The target was the PDZ domain of Drosophila Inactivation-no-after-potential D protein: ARTVQVRKEGFLGIMVIYGKHAEVGSGIFISDLREGSNAELAGVKVGDMLLAVNQDVTLESNYDDATGLLKRAEGVVTMILLTLK

The starting binder was an antibody Fv: VH: QVQLVQSGAEVKKPGASVKVSCKASGYTSTLYGVNWMRQAPGQGLEWMGWIYALLSATTYADKFQGRVTFTLDTSISTAYMELSRLRSDDTAVYYCARGISYSEDDEAFDIWGQGTLVTVSS VL: DVVMTQSPLSLPVTLGQPASISCRSSQSLVDPYGPPSLHWYLQKPGQSPQLLIYEVSNRFSGVPDRFSGSGSGTDFTLKISRVEAEDVGVYYCMQATHFPPTFGQGTKLEIK

Backbone model:
Amino acid sequence: ARTVQVRKEGFLGIMVIYGKHAEVGSGIFISDLREGSNAELAGVKVGDMLLAVNQDVTLESNYDDATGLLKRAEGVVTMILLTLK
Amino acid sequence: QVQLVQSGAEVKKPGASVKVSCKASGYTSTLYGVNWMRQAPGQGLEWMGWIYALLSATTYADKFQGRVTFTLDTSISTAYMELSRLRSDDTAVYYCARGISYSEDDEAFDIWGQGTLVTVSS
Amino acid sequence: DVVMTQSPLSLPVTLGQPASISCRSSQSLVDPYGPPSLHWYLQKPGQSPQLLIYEVSNRFSGVPDRFSGSGSGTDFTLKISRVEAEDVGVYYCMQATHFPPTFGQGTKLEIK
Repeated sequence: ARTVQVRKEGFLGIMVIYGKHAEVGSGIFISDLREGSNAELAGVKVGDMLLAVNQDVTLESNYDDATGLLKRAEGVVTMILLTLK
Repeated sequence: QVQLVQSGAEVKKPGASVKVSCKASGYTSTLYGVNWMRQAPGQGLEWMGWIYALLSATTYADKFQGRVTFTLDTSISTAYMELSRLRSDDTAVYYCARGISYSEDDEAFDIWGQGTLVTVSS
Repeated sequence: DVVMTQSPLSLPVTLGQPASISCRSSQSLVDPYGPPSLHWYLQKPGQSPQLLIYEVSNRFSGVPDRFSGSGSGTDFTLKISRVEAEDVGVYYCMQATHFPPTFGQGTKLEIK
């Protein structure tokens, strides 16, 4: 797992989905990433599992809770990600 | 910059199928998902559904369920929309688009393909 | 599905004058986690739509500051402070707060 910090300038440049992965089970995953975004430049990757947004753990979050955390986040957003290969 | 380039106009007869392609090019040229819309002549926009590569996630608007299929080939950054059993009221310009929001249900579409006119006539 | 109703449907405007377009939703677009997913697009003649305003009031990159958006609940407004010739086209609101996303029927802006 790794921590990234992304300055939110209008939007983060990421999209998430709720899904099931063979190795880690159900969770929130990065499904799309805007080219040139602060998220891309900070090293967010499509397919990463989202484990936390700022102080809130998302490991067991449902889709609406996770998207809500991303929508409410302001300024520099800290995320914990797990890259799956 | 990133752009979406769609395949050319098509003329089809009722009952046929059409497959429209949507290819991303630009900075990374990797296409991980798109939305499809259409616009009948002189009318407004209608959302048809989306596809994302991760987990093979696909959603079709109820109106098109059973007649439309989305596919996405990330290796060539190309999405496809195939609409079957065409009727004259399927005559429209078909668009692919990408969004900037946090979820596929939440998107604001900031990059659109140029559109593909599909004409269904006997 | 949420029905988005725009008014007016046809909007002739004199160059340099303000313009205002209303968009009303059949259901509240209030989102407990942030601004409503209510977006505005312009489709210029012969072109694909382009994003103007996202999440009610945020201007997309490159959109002139004469465009502004506002509203809440079921009532939303796009304003152009001074209409220019390049603003001609059809304006659409779209909601994505409720599945499925739905568009208004469009407002055709023309220069008198």

We number residues sequentially along each chain. The structures were computed rather than measured, so take every effect on binding as a prediction.

At the center of the site, heavy-chain Y102 in CDR-H3 paired backbone to backbone with target strand residue V16 and rested against helix residues L70 and K71. Heavy-chain CDR-H2 covered the strands around target M15 and I17. Salt bridges tied heavy-chain R98 to target D32 and E35, heavy-chain D110 to target R34, and both heavy-chain D106 and light-chain D31 to target K71. This design was our first incumbent, meaning the best so far.

The predicted binding call for heavy-chain L55->N was a loss. The CDR-H2 leucine had lain against target I17 and G19, and the variant could not be placed reliably. A short, polar amide may cover that surface poorly.

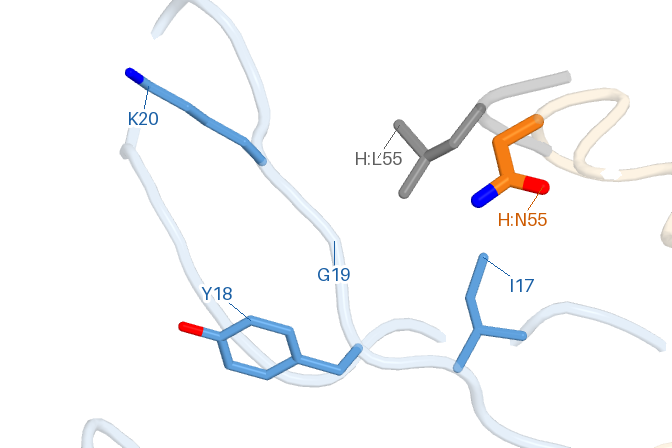
Heavy-chain L55->N is overlaid on the earlier pose near target I17 and G19, with the old side chain gray, the new one orange and target residues blue. Dashes in these pictures mark polar contacts in a single prediction; some don't hold up in repeat predictions, and the text doesn't count them.

With heavy-chain Y102->E, E104->P and E107->S, the binder was expected to bind less avidly. These CDR-H3 residues had touched target L70, Y63 and M15, respectively. No dependable pose emerged, so losing the aromatic ring was only one possible cause.

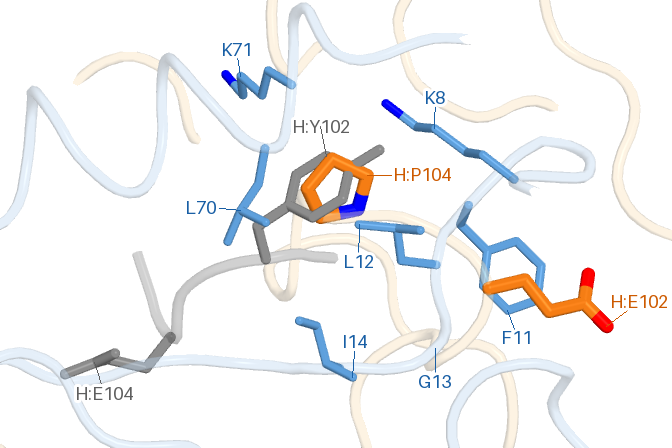
Heavy-chain Y102->E and E104->P are overlaid on the earlier pose near target K8, L12, L70 and K71.

What heavy-chain S101->G did to predicted binding was strengthen it greatly. Like serine, glycine only grazed the target, but nearby heavy-chain E104 gained contact with target I17 and a hydrogen bond to S31, while heavy-chain D105 settled against target Y63. Glycine probably gave CDR-H3 the room or backbone freedom to fit better. This variant became the incumbent.

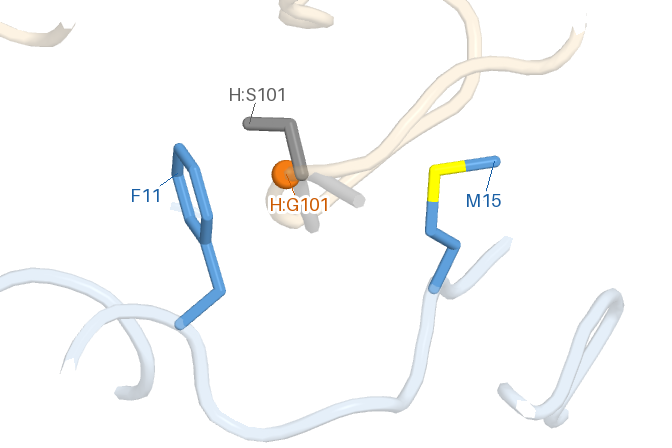
Heavy-chain S101->G is shown beside target F11 and M15.

For the heavy-chain Y32->I variant, expected binding was far weaker than the incumbent's. The CDR-H1 tyrosine had rested on target D32 and V46, and with isoleucine the pose became uncertain. A shorter, branched side chain may not replace the ring's broad face.

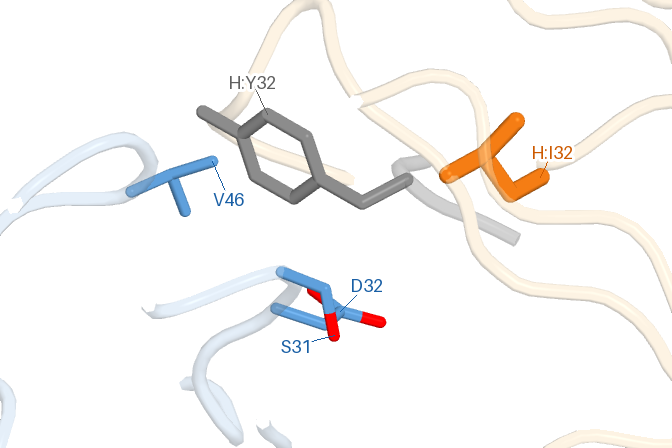
Heavy-chain Y32->I is shown with target S31, D32 and V46.

With heavy-chain S29->T and D106->Y plus light-chain S37->G, the modeled association deteriorated sharply. In the incumbent, both heavy-chain residues only brushed the target, while light-chain S37 hydrogen-bonded to target K71. Disturbing that lysine's polar surroundings may have hurt, but there was no reliable pose to confirm it.

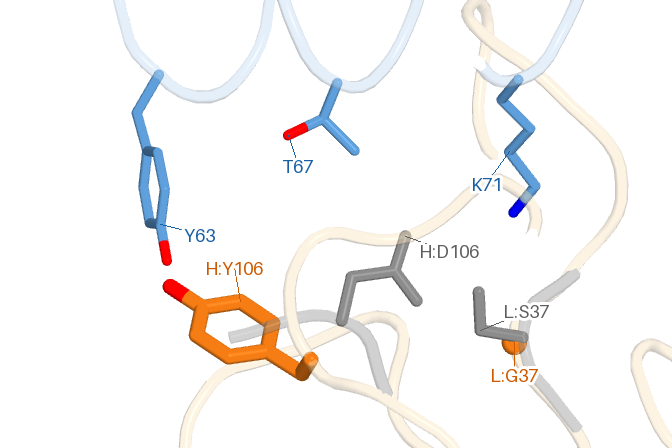
Heavy-chain D106->Y and light-chain S37->G are overlaid on the earlier pose near target Y63, T67 and K71.

The computed outcome of heavy-chain Y102->Q and D106->Y with light-chain Y54->L was a large loss of binding. Both departing tyrosines, one in CDR-H3 and one in the framework, had touched target F11. Lost aromatic packing was a plausible cause, though the variant's placement was unresolved.

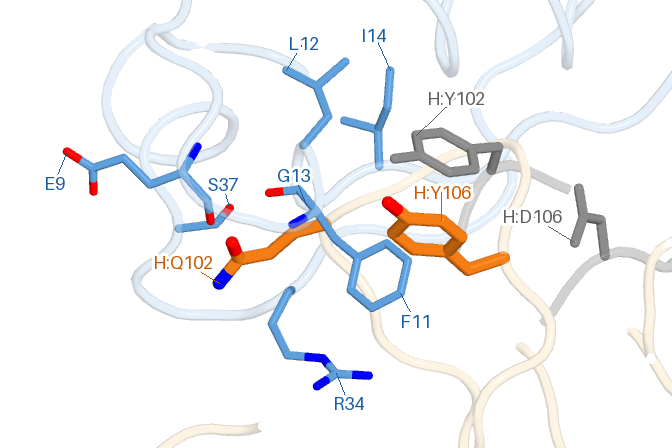
Heavy-chain Y102->Q and D106->Y are overlaid on the earlier pose near target F11, L12 and R34.

For heavy-chain R98->N, Y102->E and S103->T, the predicted call was a large loss. Asparagine traded the salt bridge to target D32 for hydrogen bonds. Glutamate kept the backbone pairing and formed a salt bridge with target K8 but lost F11, while threonine added a hydrogen bond to target Y63. The new polar contacts apparently could not repay what was removed.

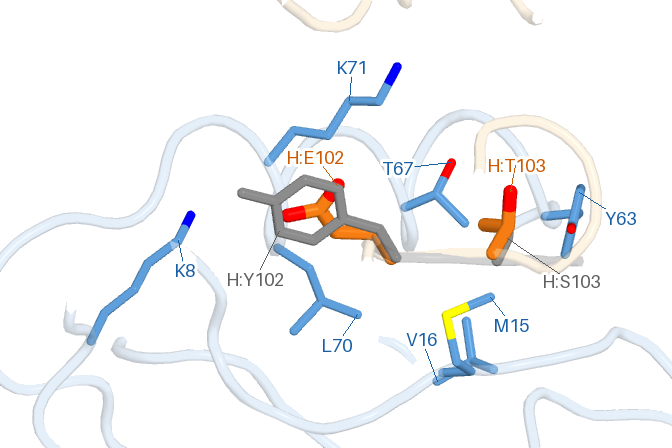
Heavy-chain Y102->E and S103->T are shown with target K8, V16, Y63 and K71.

With heavy-chain Y102->F, D105->N and D110->E, the binder was predicted to bind far less avidly. Phenylalanine lay against target F11 and R34, without tyrosine's hydrogen bonds to K8 and V16. Asparagine only skimmed target Y63, although glutamate preserved the bridge to target R34. The tyrosine hydroxyl may help position the loop, but it was not tested alone.

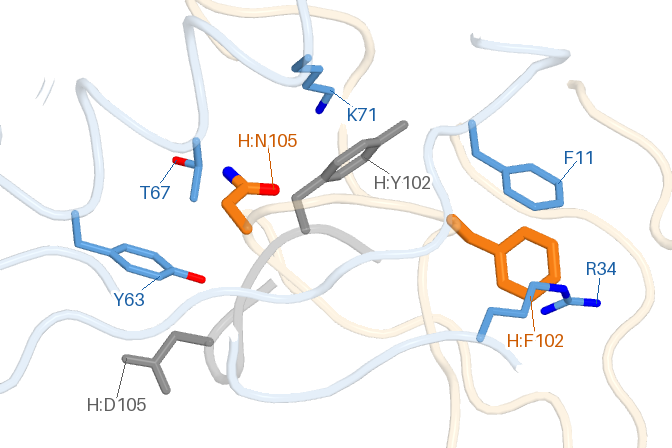
Heavy-chain Y102->F and D105->N are shown near target F11, R34 and Y63, with the old binder laid onto the new pose.

What heavy-chain G99->I, E104->D and D106->T did to modeled binding was weaken it greatly. The glycine backbone had hydrogen-bonded to target R34, and the glutamate had reached target S31 and Y63. Crowding at the former or shortened reach at the latter could have mattered, but no trustworthy pose emerged.

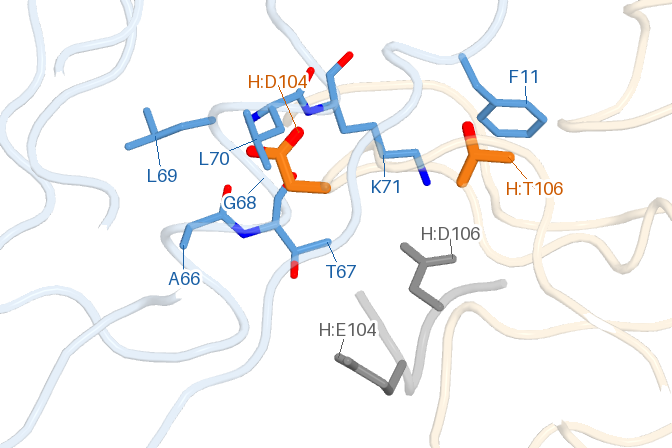
Heavy-chain E104->D and D106->T are overlaid on the earlier pose near target T67, L70 and K71.

For the heavy-chain L55->Q variant, expected binding was on par with the incumbent's, and leucine stayed. Glutamine kept contact with target G19 and added a hydrogen bond to the backbone of K20. Its extra length may explain why it was tolerated where asparagine was not.

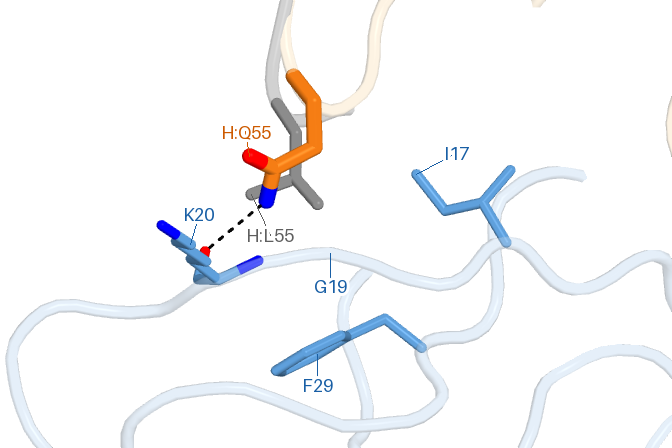
Heavy-chain L55->Q is shown with target I17, G19 and K20.

With heavy-chain Y52->K, D105->Y and E107->S, the modeled association improved. Lysine exchanged packing against target M15 and D32 for a salt bridge to D32, the new tyrosine lay against target Y63, and serine largely withdrew from M15. Charge pairing, aromatic contact or shedding two acids might each have helped. All three changes entered the new incumbent.

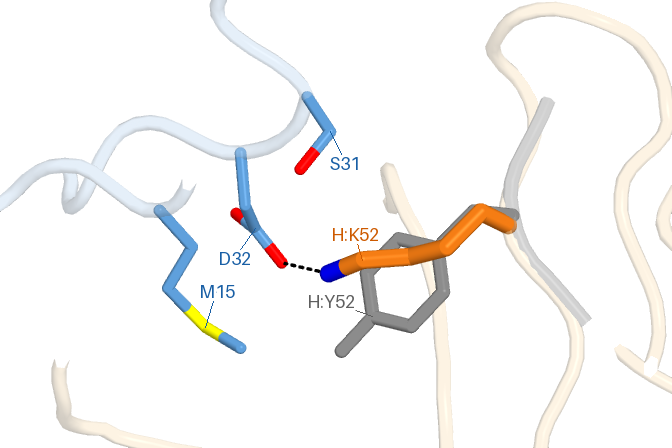
Heavy-chain Y52->K is shown with target M15, S31 and D32.

The predicted outcome of heavy-chain K52->Q was no real change in binding. Glutamine gave up the bridge to target D32 and leaned on I17 and S31 instead, suggesting that a positive charge here was dispensable. The incumbent kept lysine.

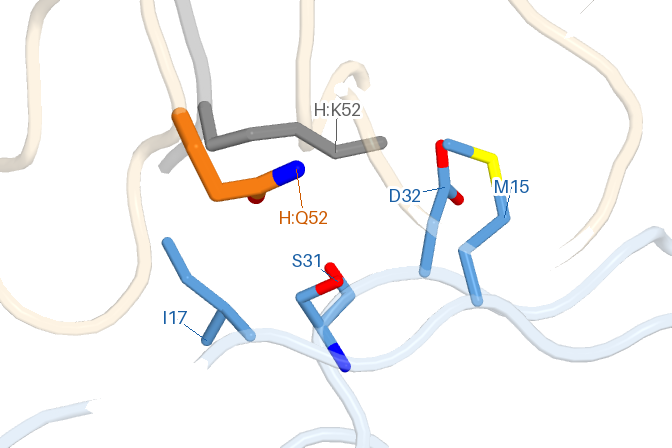
Heavy-chain K52->Q is shown with target M15, I17, S31 and D32.

The computed call for heavy-chain G101->S was a large loss. Serine again made little contact itself, but heavy-chain G99 lost its backbone hydrogen bond to target R34, and heavy-chain Y102 left target F11. This reversal supported the idea that glycine acts through loop shape, and glycine stayed.

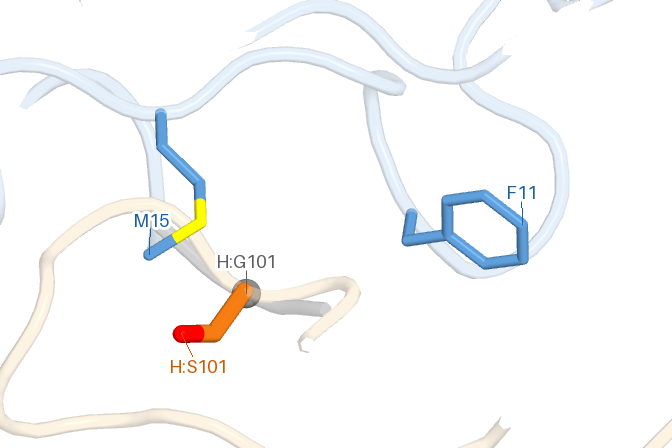
Heavy-chain G101->S is shown beside target F11 and M15.

With heavy-chain K52->Y and E104->P plus light-chain S37->A, the binder was expected to bind more avidly. Tyrosine covered target M15, S31 and D32 in place of the salt bridge, and proline traded a hydrogen bond to S31 for contact with M15 and I17. Heavy-chain Y102 switched its hydrogen bond from target K8 to the L12 backbone, while light-chain positions 31 and 37 released target K71. Better nonpolar coverage of the strand may have outweighed the polar losses. Proline had also appeared in a losing combination, so the credit belonged to the set, which gave us a new incumbent.

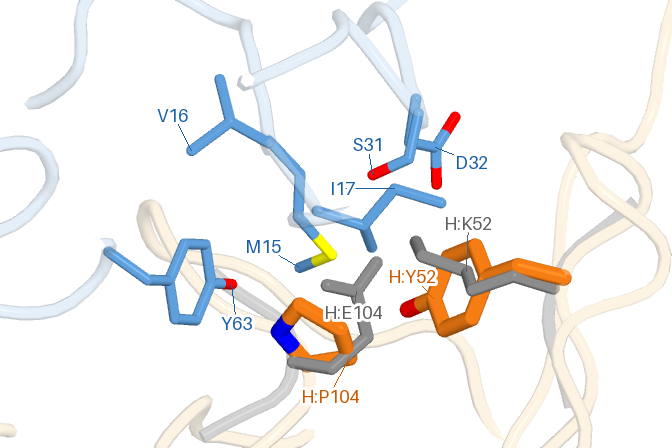
Heavy-chain E104->P and K52->Y are shown with target M15, I17, S31 and D32.

What heavy-chain Y52->M did to predicted binding was leave it about as it was. Methionine covered the same target residues, M15, S31 and D32, so an aromatic ring seemed unnecessary here. Tyrosine was retained.

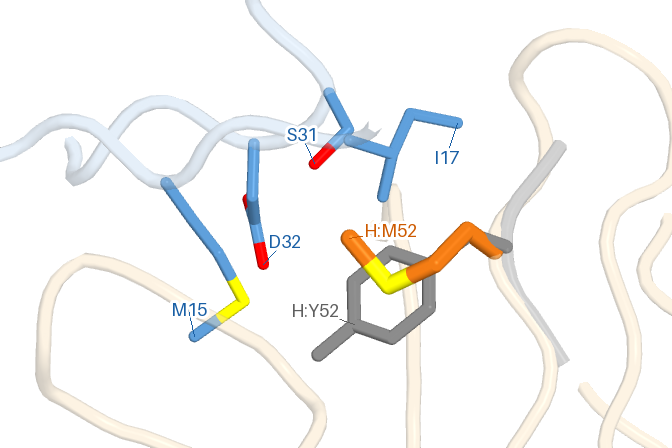
Heavy-chain Y52->M is shown with target M15, S31 and D32.

For the variant with heavy-chain Y32->R, I100->Y and Y105->P, expected binding was far weaker than the incumbent's. Each replacement kept its predecessor's packing partners, and arginine added a hydrogen bond to the target L33 backbone, so those contacts explained little. Elsewhere, heavy-chain Y52 lost target S31 and D32, and heavy-chain R98 lost its bridge to D32. A second arginine may have unsettled that neighborhood.

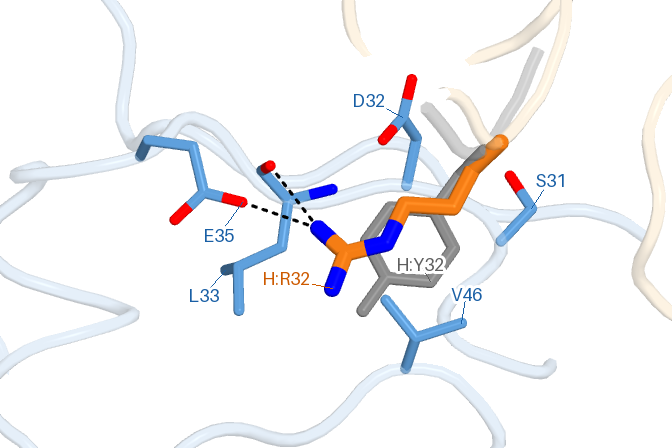
Heavy-chain Y32->R is shown with target D32, L33, E35 and V46.

The best design overall carried heavy-chain S101->G, E104->P, D105->Y and E107->S with light-chain S37->A, and was predicted to bind far better than the start: VH: QVQLVQSGAEVKKPGASVKVSCKASGYTSTLYGVNWMRQAPGQGLEWMGWIYALLSATTYADKFQGRVTFTLDTSISTAYMELSRLRSDDTAVYYCARGIGYSPYDSAFDIWGQGTLVTVSS VL: DVVMTQSPLSLPVTLGQPASISCRSSQSLVDPYGPPALHWYLQKPGQSPQLLIYEVSNRFSGVPDRFSGSGSGTDFTLKISRVEAEDVGVYYCMQATHFPPTFGQGTKLEIK

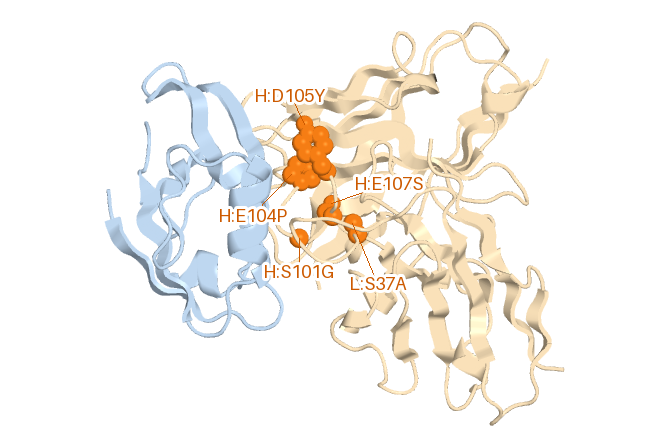
The final complex shows the target in pale blue and the binder in pale orange, with side chains that differ from the start as orange spheres.

So what did this target want? The predictions favored a CDR-H3 fitted between strand and helix, with glycine at heavy-chain 101, the clearest single lesson, and tyrosine at 102 pairing with target V16 and touching F11, L70 and K71. In combination with other changes, they favored heavy-chain proline 104 over target M15 and I17, tyrosine 105 against target Y63, and small residues at heavy-chain 107 and light-chain 37.

Around that core, the favored design kept heavy-chain Y32 on target D32 and V46, and nonpolar heavy-chain L54 and I100 on target I17 and F11, respectively. It also matched charges, with heavy-chain R98 facing target D32 and E35, and heavy-chain D106 and D110 facing target K71 and R34. Heavy-chain 52 tolerated several sizable side chains, and 55 accepted leucine or glutamine.

The predictions argued against serine at heavy-chain 101, isoleucine at 32 and asparagine at 55. They also counseled caution over replacing heavy-chain Y102 or D106: every such variant fared worse, although each carried other changes too.